# Reading a VapC Surface Through a Nanobody, One Edit at a Time

The target is Ribonuclease VapC from a Chloroflexota bacterium. VapC proteins are typically the toxin half of bacterial toxin-antitoxin pairs, cutting RNA unless their partner restrains them. The sequence used here may be a single domain of the protein.

Target sequence: MQNTAGVIVDTSVWVDYLRGRNSGRATPLAELINQRQAILCGIVLAEILNGVRSPQERLHLNDLLNALPYRETSRHTWLRAGELAHSLRSQGFPTPLSDLILAALALEHRCALLTYDRHFHRIPRLPLYQPA

The binder is a nanobody, numbered sequentially along the chain shown.

Starting binder: QVQLQESGGGLVQAGGSLRLSCAASRSLSSGFLMNWYRQPPGMQRELVATIFSNGSIIYADSVKGRFTISRDRARNTVYLQMNSLKPEDTGVYYCNAFRLRRRGAGADSYWGQGTQVTVSS

This is the structural model for those sequences.
Amino acid sequence: MQNTAGVIVDTSVWVDYLRGRNSGRATPLAELINQRQAILCGIVLAEILNGVRSPQERLHLNDLLNALPYRETSRHTWLRAGELAHSLRSQGFPTPLSDLILAALALEHRCALLTYDRHFHRIPRLPLYQPA
Amino acid sequence: QVQLQESGGGLVQAGGSLRLSCAASRSLSSGFLMNWYRQPPGMQRELVATIFSNGSIIYADSVKGRFTISRDRARNTVYLQMNSLKPEDTGVYYCNAFRLRRRGAGADSYWGQGTQVTVSS
Repeated sequence: MQNTAGVIVDTSVWVDYLRGRNSGRATPLAELINQRQAILCGIVLAEILNGVRSPQERLHLNDLLNALPYRETSRHTWLRAGELAHSLRSQGFPTPLSDLILAALALEHRCALLTYDRHFHRIPRLPLYQPA
Repeated sequence: QVQLQESGGGLVQAGGSLRLSCAASRSLSSGFLMNWYRQPPGMQRELVATIFSNGSIIYADSVKGRFTISRDRARNTVYLQMNSLKPEDTGVYYCNAFRLRRRGAGADSYWGQGTQVTVSS
């Protein structure tokens, strides 16, 4: 039943991987892709595609990304992201909504989040995927 | 700059096998992922398989279990082993090398000339 939750992977990890930068942090994404556990979501997809100017190159990149597991962002997800944004700002830690929608989606689906950004540790009960 | 050359296409009966090769004119940096695309007669080009720089692999659903992509870095060559071929697999097969640039300015993308695969009943 259980190992189908997967891991949501943020934009910077995807971009680093697609640029071929072989840091130690990029190795976990390769394993997740092979296991079909690397989850794409809408905001990450949009951010990746925004980094490519040519319509032809965007089309090819989208073909690749469309083969990955995907989680939709719902109205409920956005509401949770807004609540997180308010809470973190009240604590003195304003955080971009694009990061908080990832966190909200991960919490909603009980997924871990793979990210290079350590600021996510401030989000209550958010599992962070630990690279080897 | 980088030239890609496909080979191994041809005519084969349904149920048969072919192995396509894509040779690069020079060693590609570790950042490039390699793709196989195909263009069926009268249709749009479609992605068949991808092998990432670190060996991760993605297949189109239509070819899973029948096709295998692999890479020989020493020979600067990517292969597509095609088994259990169907008439629907007929088309021109193109090799593509792709990498995002680290700036938000675009990607490096190189295409081969294509090799014809024809699967008859």

The site is mostly helical, with a few loop residues at its edges. Its greasy patches include target Leu18, Ile33, Leu61 and Leu64; around them sit polar or charged residues such as Tyr17, Arg19, Glu57 and Asp63. In the starting model, the binder's CDR2 loop covers Tyr17, Ala30, Ile33 and Leu64, while its CDR3 loop runs along Leu18, Arg19 and Leu61. Framework residues Tyr37 and Trp111 lean on target His60, and binder Arg45 forms a salt bridge with target Asp63.

Every structure and outcome below is computed; nothing here has been measured at the bench.

## 1. T50G + F98Y

Is predicted binding better after T50G + F98Y, or not? In the starting design, binder Thr50 in CDR2 rests against target Leu64, and binder Phe98 in CDR3 rests against target Leu61.

Prediction: Not. It's worse, and the starting design remains the running best. The model gives no reliable placement for either new residue. Glycine gives up a side chain and tyrosine brings a hydroxyl to a greasy neighborhood, so either could plausibly hurt; the pair can't be separated.

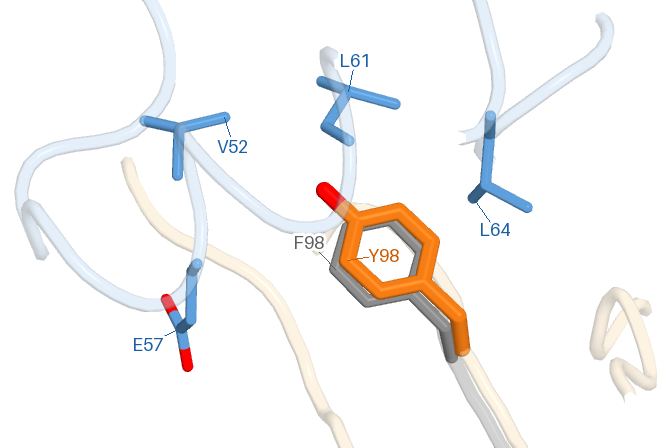
F98Y in close-up, with target residues Val52, Glu57, Leu61 and Leu64. Dashes in these pictures mark polar contacts in a single prediction; the discussion ignores those that don't recur across predictions.

## 2. S56L

Would you be so kind as to tell me whether the S56L variant is predicted to bind more tightly or more loosely than the running best? Binder Ser56, in CDR2, hydrogen-bonds to target Tyr17 and to the backbone of target Ala30, and touches target Ile33.

Prediction: More loosely, unfortunately. The running best stays put. Leu56 has no dependable modelled position. Leucine is larger and can't form serine's side-chain hydrogen bonds, which may be why it suits this spot poorly.

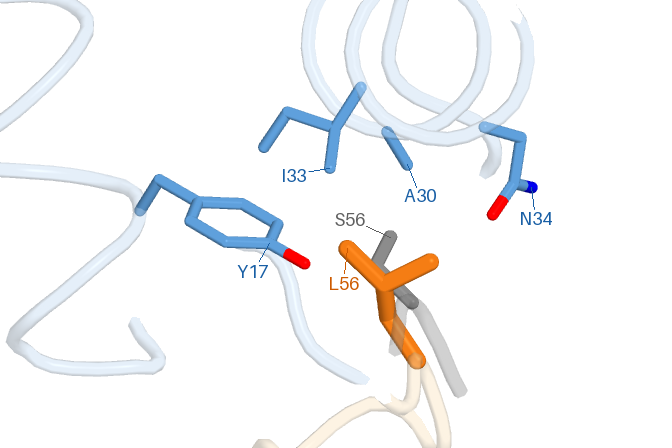
S56L in close-up, with target residues Tyr17, Ala30, Ile33 and Asn34.

## 3. F52L

Does the F52L variant hold on to the target more tightly in the model? Binder Phe52, in CDR2, lies against target Tyr17 and Leu64.

Prediction: Seemingly not; its grip loosens. Phe52 is retained. The new leucine's contacts can't be read with confidence. It is still greasy, but it lacks an aromatic ring, and that lost surface beside Tyr17 is a likely cost.

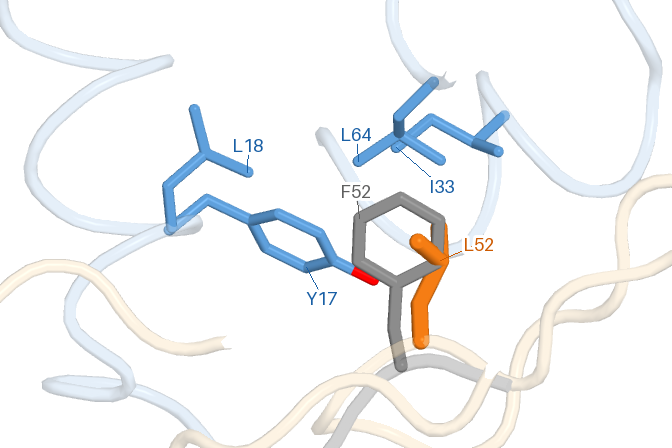
F52L in close-up, with target residues Tyr17, Leu18, Ile33 and Leu64.

## 4. L100G

Is predicted binding better after L100G, or not? Binder Leu100, in CDR3, packs against target Leu18 and Arg19, and its backbone pairs with the backbone of Leu18.

Prediction: Not. It's far worse, so Leu100 stays in the running best. No trustworthy pose emerges for the variant. Glycine has no side chain to fill leucine's place, and losing that greasy contact probably accounts for at least part of the drop.

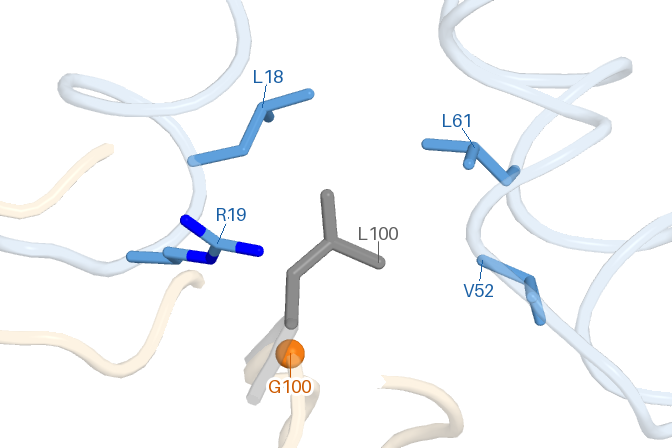
L100G laid onto the earlier design's pose, with target residues Leu18, Arg19, Val52 and Leu61.

## 5. S30N + N54D

Would you kindly say whether the S30N + N54D variant is predicted to bind more tightly or more loosely than the running best? Binder Ser30, in CDR1, has no lasting contact with the target. Binder Asn54, in CDR2, hydrogen-bonds to target Tyr17 and packs against it.

Prediction: Far more tightly than the reference. This variant becomes the running best. Asp54 keeps both contacts with Tyr17, and Asn30 still makes no steady contact. Elsewhere, binder Leu47 gains a backbone hydrogen bond to target Asp63, Phe52 reaches Ile33 and Ser109 meets Glu57, while Arg101 loses its backbone hydrogen bond to Arg19. These shifts don't clearly explain so large a gain, nor show which edit deserves credit.

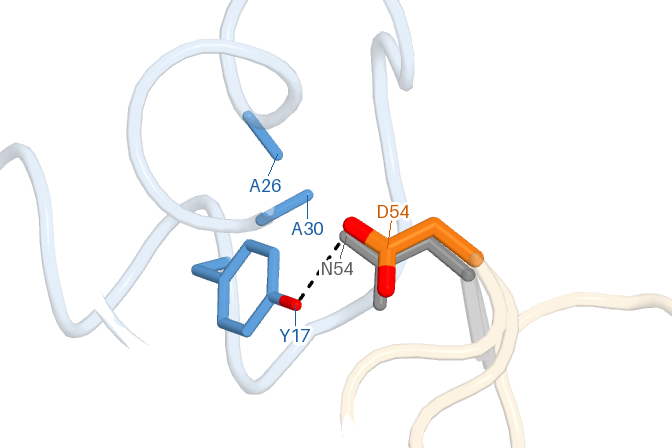
N54D in close-up, with target residues Tyr17, Ala26 and Ala30.

## 6. L100Y + G106Y

Does the L100Y + G106Y variant keep a tighter modelled hold on the target? Binder Leu100 still packs on target Leu18 and Arg19 and pairs with Leu18 through its backbone. Binder Gly106, also in CDR3, only grazes target Gly51.

Prediction: Seemingly not; its grip loosens, and the running best is unchanged. Yet Tyr100 touches more of the target: Val15, Leu18, Arg19, Ile48, Gly51 and Val52, with a new hydrogen bond to the backbone of Ile48. Tyr106 packs on Arg53. The contacts don't explain the decline; they do show that a longer contact list need not mean better predicted binding.

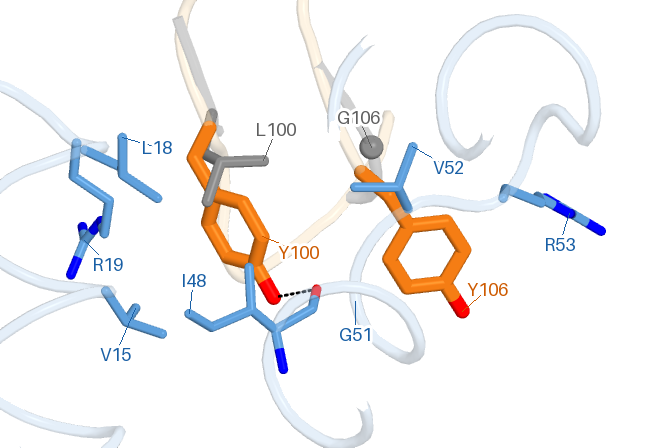
L100Y and G106Y in close-up, with target residues Val15, Leu18, Arg19, Ile48, Gly51, Val52 and Arg53.

## 7. I57L + L100Q

Is predicted binding better after I57L + L100Q, or not? Binder Ile57, in CDR2, offers a backbone hydrogen bond to target Asn34. Binder Leu100 packs on target Leu18 and Arg19, with its backbone paired to Leu18.

Prediction: Not. It's far worse; both original residues remain. Neither replacement is placed convincingly. Glutamine puts a polar group where leucine was greasy, a plausible problem beside Leu18, but the I57L share of the loss is unknown.

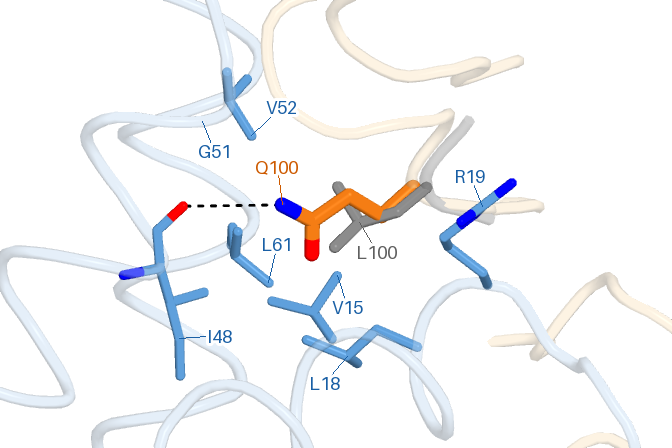
L100Q in close-up, with target residues Val15, Leu18, Arg19, Ile48, Gly51, Val52 and Leu61.

## 8. L100I

May I ask whether the L100I variant is predicted to bind more tightly or more loosely than the running best? The residue replaced is again binder Leu100, packed on target Leu18 and Arg19 and joined to Leu18 backbone to backbone.

Prediction: Much more loosely, unfortunately. Leucine keeps its place. The model is unsure where Ile100 goes. Isoleucine is as greasy as leucine and about the same size, but branches closer to the backbone, so side-chain shape probably matters here as well as greasiness.

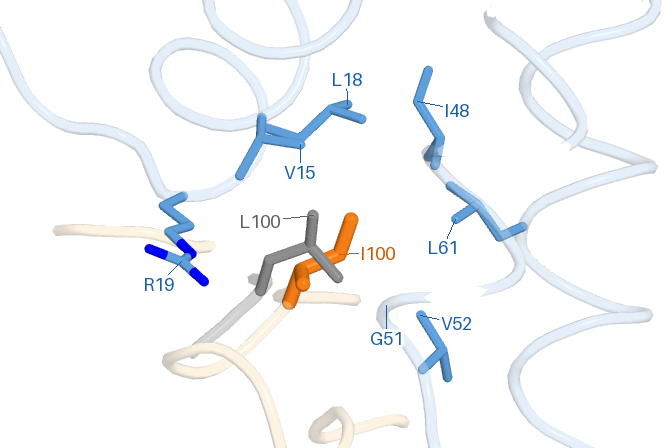
L100I in close-up, with target residues Val15, Leu18, Arg19, Ile48, Gly51, Val52 and Leu61.

## 9. L100V

Does the L100V variant grip the target more tightly in the model? Binder Leu100 has the same Leu18 and Arg19 contacts to lose.

Prediction: Seemingly not; its grip loosens greatly, and the running best carries on. Val100 lacks a reliable pose too. Valine is smaller than leucine and also branches near the backbone, which fits the idea that this position is particular about shape.

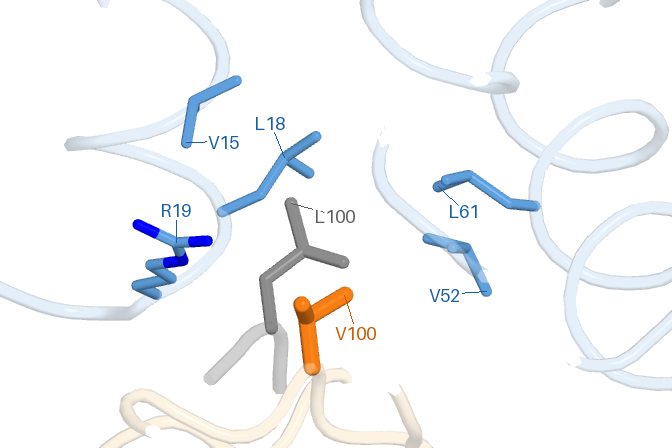
L100V in close-up, with target residues Val15, Leu18, Arg19, Val52 and Leu61.

## 10. F52I + R101K

Is predicted binding better after F52I + R101K, or not? In the running best, binder Phe52 packs on target Tyr17 and Ile33, while binder Arg101, in CDR3, lightly brushes target Arg19.

Prediction: Not. It's far worse, and neither edit is kept. The contacts of both new residues are unresolved. Isoleucine, like leucine in F52L, lacks phenylalanine's ring, a likely handicap; R101K may contribute as well.

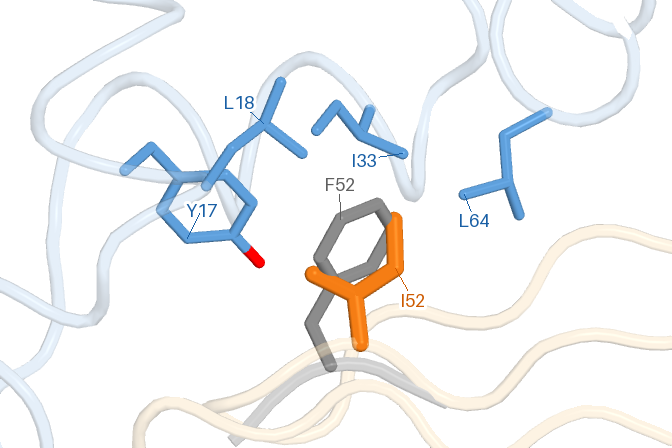
F52I in close-up, with target residues Tyr17, Leu18, Ile33 and Leu64.

## 11. G104E

Could you tell me whether the G104E variant is predicted to bind more tightly or more loosely than the running best? Binder Gly104, in CDR3, has only a marginal contact with target Arg53.

Prediction: More loosely, unfortunately. Gly104 stays. Despite its negative charge, Glu104 finds no steady partner on the target. Binder Arg101 regains its backbone hydrogen bond to Arg19 and Ala107 packs on Glu57, but Leu47 loses its backbone bond to Asp63 and Ser109 leaves Glu57. Those losses may outweigh the gains.

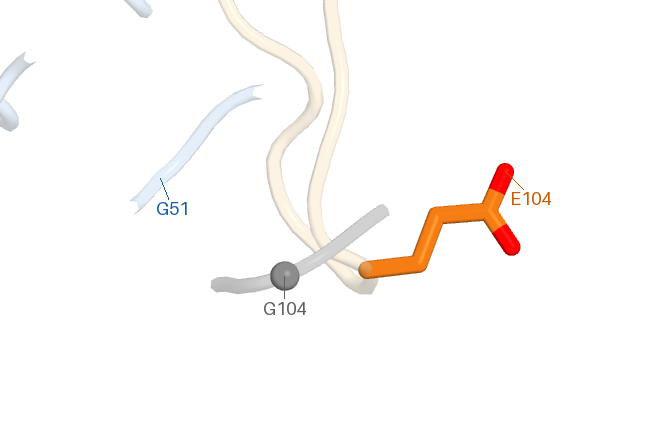
G104E in close-up, with target residue Gly51.

## 12. G106N + A107S

Does the G106N + A107S variant hold the target more tightly in the model? Binder Gly106 skims target Gly51, and binder Ala107, next to it in CDR3, skims target Glu57.

Prediction: Seemingly not; its grip loosens, leaving the running best as it was. Asn106 hydrogen-bonds to target Arg53, and Ser107 makes slight contact with Val52 and Glu57. Binder Ala105 gains packing on Gly51 and a backbone pairing with Arg53, while Arg101 regains its backbone bond to Arg19. On contacts alone this looks like an improvement, so the predicted loss is unexplained.

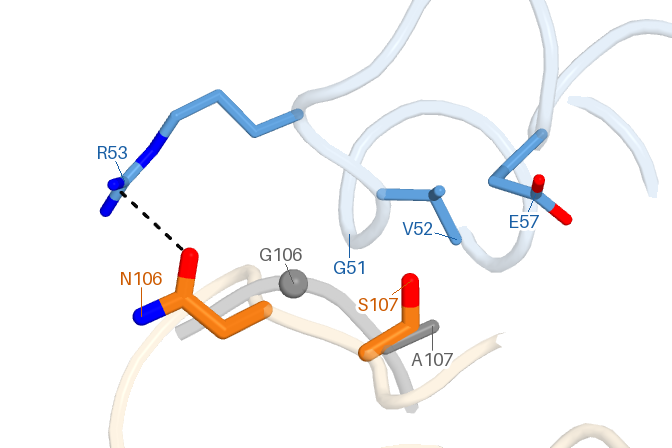
G106N and A107S in close-up, with target residues Gly51, Val52, Arg53 and Glu57.

## 13. G104T + A105W

Is predicted binding better after G104T + A105W, or not? Binder Gly104 sits lightly by target Arg53, and the backbone of binder Ala105 hydrogen-bonds to that same arginine.

Prediction: Not. It's far worse; the running best keeps Gly104 and Ala105. No firm placement is available for either residue. Tryptophan is far bulkier than alanine and could disturb this part of CDR3, though the threonine may share the blame.

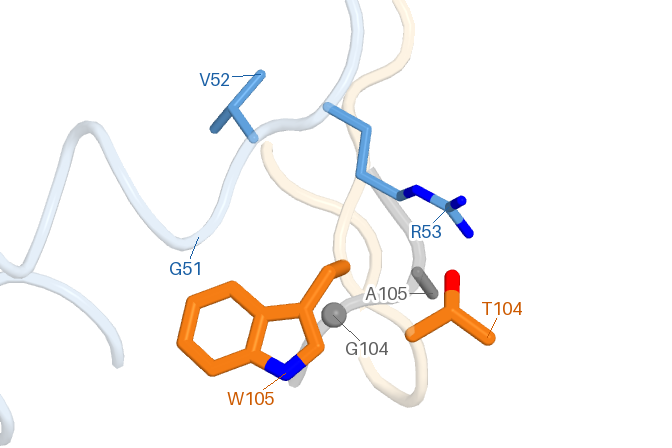
A105W and G104T in close-up, with target residues Gly51, Val52 and Arg53.

## 14. S56R + S109N

Please say whether the S56R + S109N variant is predicted to bind more tightly or more loosely than the running best. Binder Ser56 hydrogen-bonds to target Tyr17 and the backbone of Ala30, and packs on Ala30 and Ile33. Binder Ser109, late in CDR3, packs on target Glu57.

Prediction: Much more loosely, unfortunately. Both serines remain. The model can't settle either side chain. Arginine is long and charged, a doubtful match for the small, greasy surface of Ala30 and Ile33, but the effect of S109N can't be separated out.

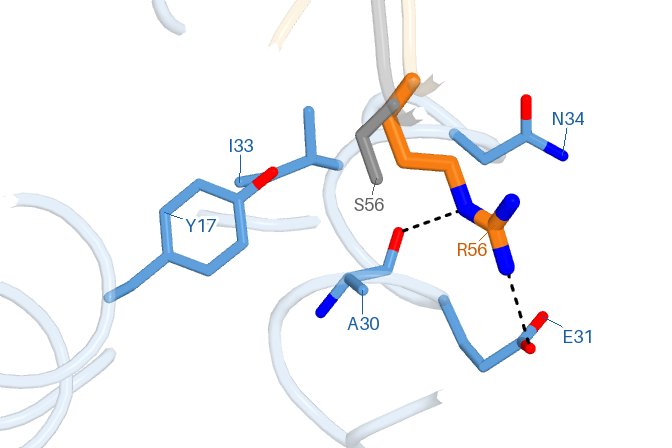
S56R in close-up, with target residues Tyr17, Ala30, Glu31, Ile33 and Asn34.

## 15. I57R + G104F

Does the I57R + G104F variant take a firmer modelled hold? Binder Ile57 gives a backbone hydrogen bond to target Asn34, and binder Gly104 is barely in reach of target Arg53.

Prediction: Seemingly not; its grip loosens, and the running best continues unchanged. Arg57 preserves the backbone bond to Asn34. Phe104 packs on Asn50 and Gly51 and adds a backbone hydrogen bond to Arg53. These contacts give no clear reason for the loss.

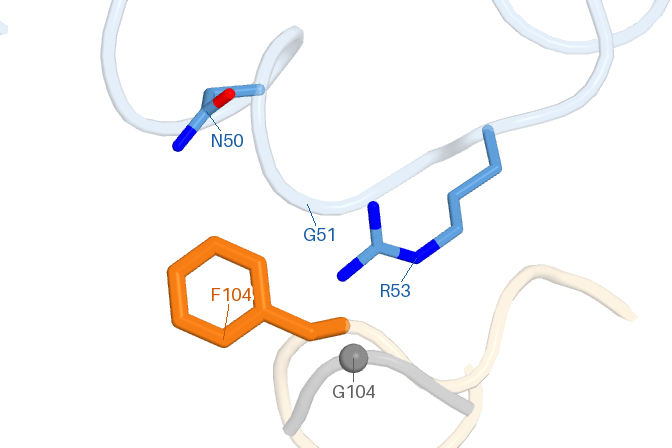
G104F in close-up, with target residues Asn50, Gly51 and Arg53.

## 16. G31S

Is predicted binding better after G31S, or not? Binder Gly31, in CDR1, sits at the edge of the interface, just touching target Arg19 and Gly20.

Prediction: Better, yes. G31S joins the running best. Ser31 now packs on Gly20, and binder Asp54 gains a hydrogen bond to target Thr27. A small side chain where there was none probably helps fill this edge.

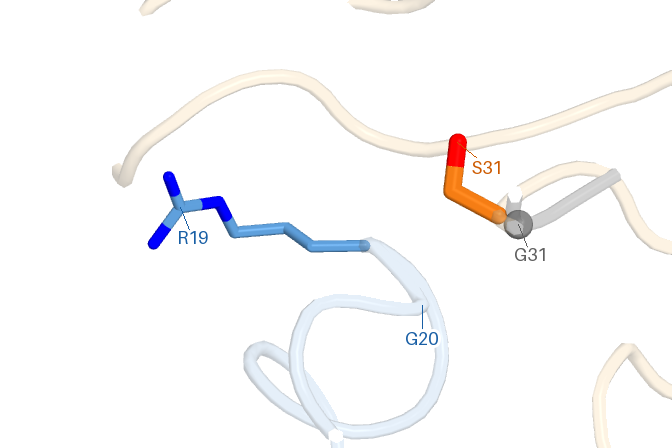
G31S in close-up, with target residues Arg19 and Gly20.

## 17. S56G

Would you tell me whether the S56G variant is predicted to bind more tightly or more loosely than the running best? Binder Ser56 now hydrogen-bonds to target Tyr17 and packs on Ala30.

Prediction: Neither; it binds about as well. The running best retains Ser56. Gly56 makes only faint contact with Tyr17, Ala30 and Asn34. Binder Gly55 and Arg101 gain backbone hydrogen bonds to Asn34 and Arg19, but Arg102 comes near the like-charged Arg21, Leu47 loses its backbone bond to Asp63, and Ser109 loses its contacts with Glu57. Gains and losses may roughly cancel.

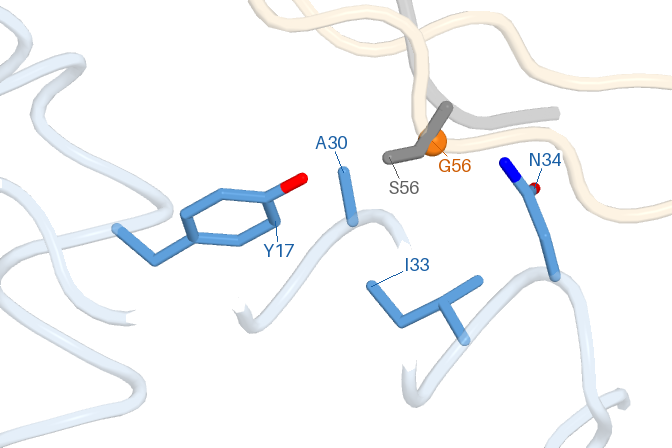
S56G in close-up, with target residues Tyr17, Ala30, Ile33 and Asn34.

## 18. S56A

Does the S56A variant hold on to the target more tightly in the model? Binder Ser56 is once more the residue replaced, with its hydrogen bond to target Tyr17 and its packing on Ala30.

Prediction: Seemingly yes. S56A becomes the running best. Ala56 gives up the Tyr17 hydrogen bond but packs on both Ala30 and Ile33, and binder Arg101 regains its backbone bond to Arg19. A small, nonpolar side chain likely suits this greasy patch.

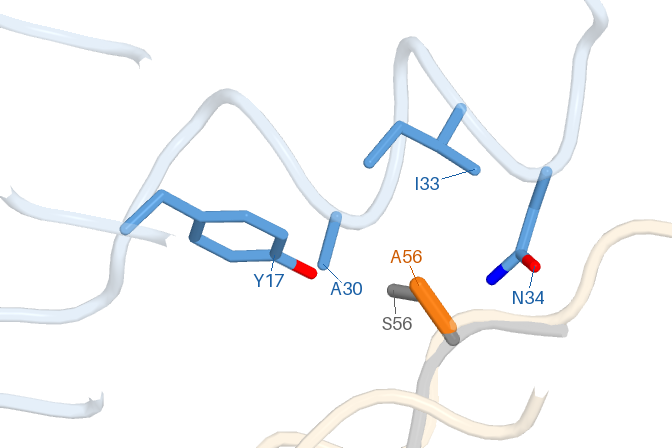
S56A in close-up, with target residues Tyr17, Ala30, Ile33 and Asn34.

## The best design

The best design overall is this last variant, which carries S30N, G31S, N54D and S56A. It is predicted to bind far better than the starting design.

Final binder: QVQLQESGGGLVQAGGSLRLSCAASRSLSNSFLMNWYRQPPGMQRELVATIFSDGAIIYADSVKGRFTISRDRARNTVYLQMNSLKPEDTGVYYCNAFRLRRRGAGADSYWGQGTQVTVSS

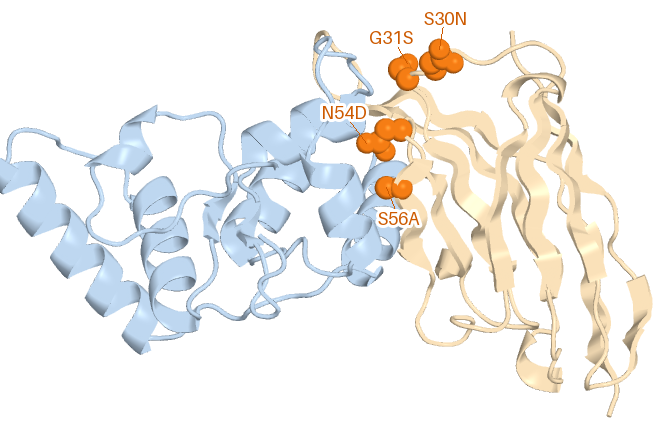
The whole final complex, with the target pale blue, the binder pale orange and the side chains that differ from the start as orange spheres.

## What this target wants from a binder

The predictions favor leucine at binder position 100, against target Val15, Leu18 and Arg19. Glycine, isoleucine and valine each fare far worse alone, and the tyrosine and glutamine variants also lose, though each came with a second edit. Greasiness alone doesn't seem to be enough.

At position 52, they favor phenylalanine beside target Tyr17 and Ile33. Leucine is worse by itself, and isoleucine fails in company with R101K.

Position 56 calls for something small. Alanine is favored over serine, glycine about matches serine, and leucine is worse. Arginine also loses, but alongside S109N.

Serine is favored over glycine at position 31, near target Gly20. Aspartate at 54 keeps hold of target Tyr17, but its benefit can't be separated from that of S30N.

From 104 to 107, the predictions favor the original small residues. G104E loses alone; the other changes there came in pairs and lost too, some despite added contacts. Framework Tyr37, Leu47 and Trp111 still line target His60, Asp63 and Leu64 in the final model, but no edit tests them, so keeping them is simply the cautious choice.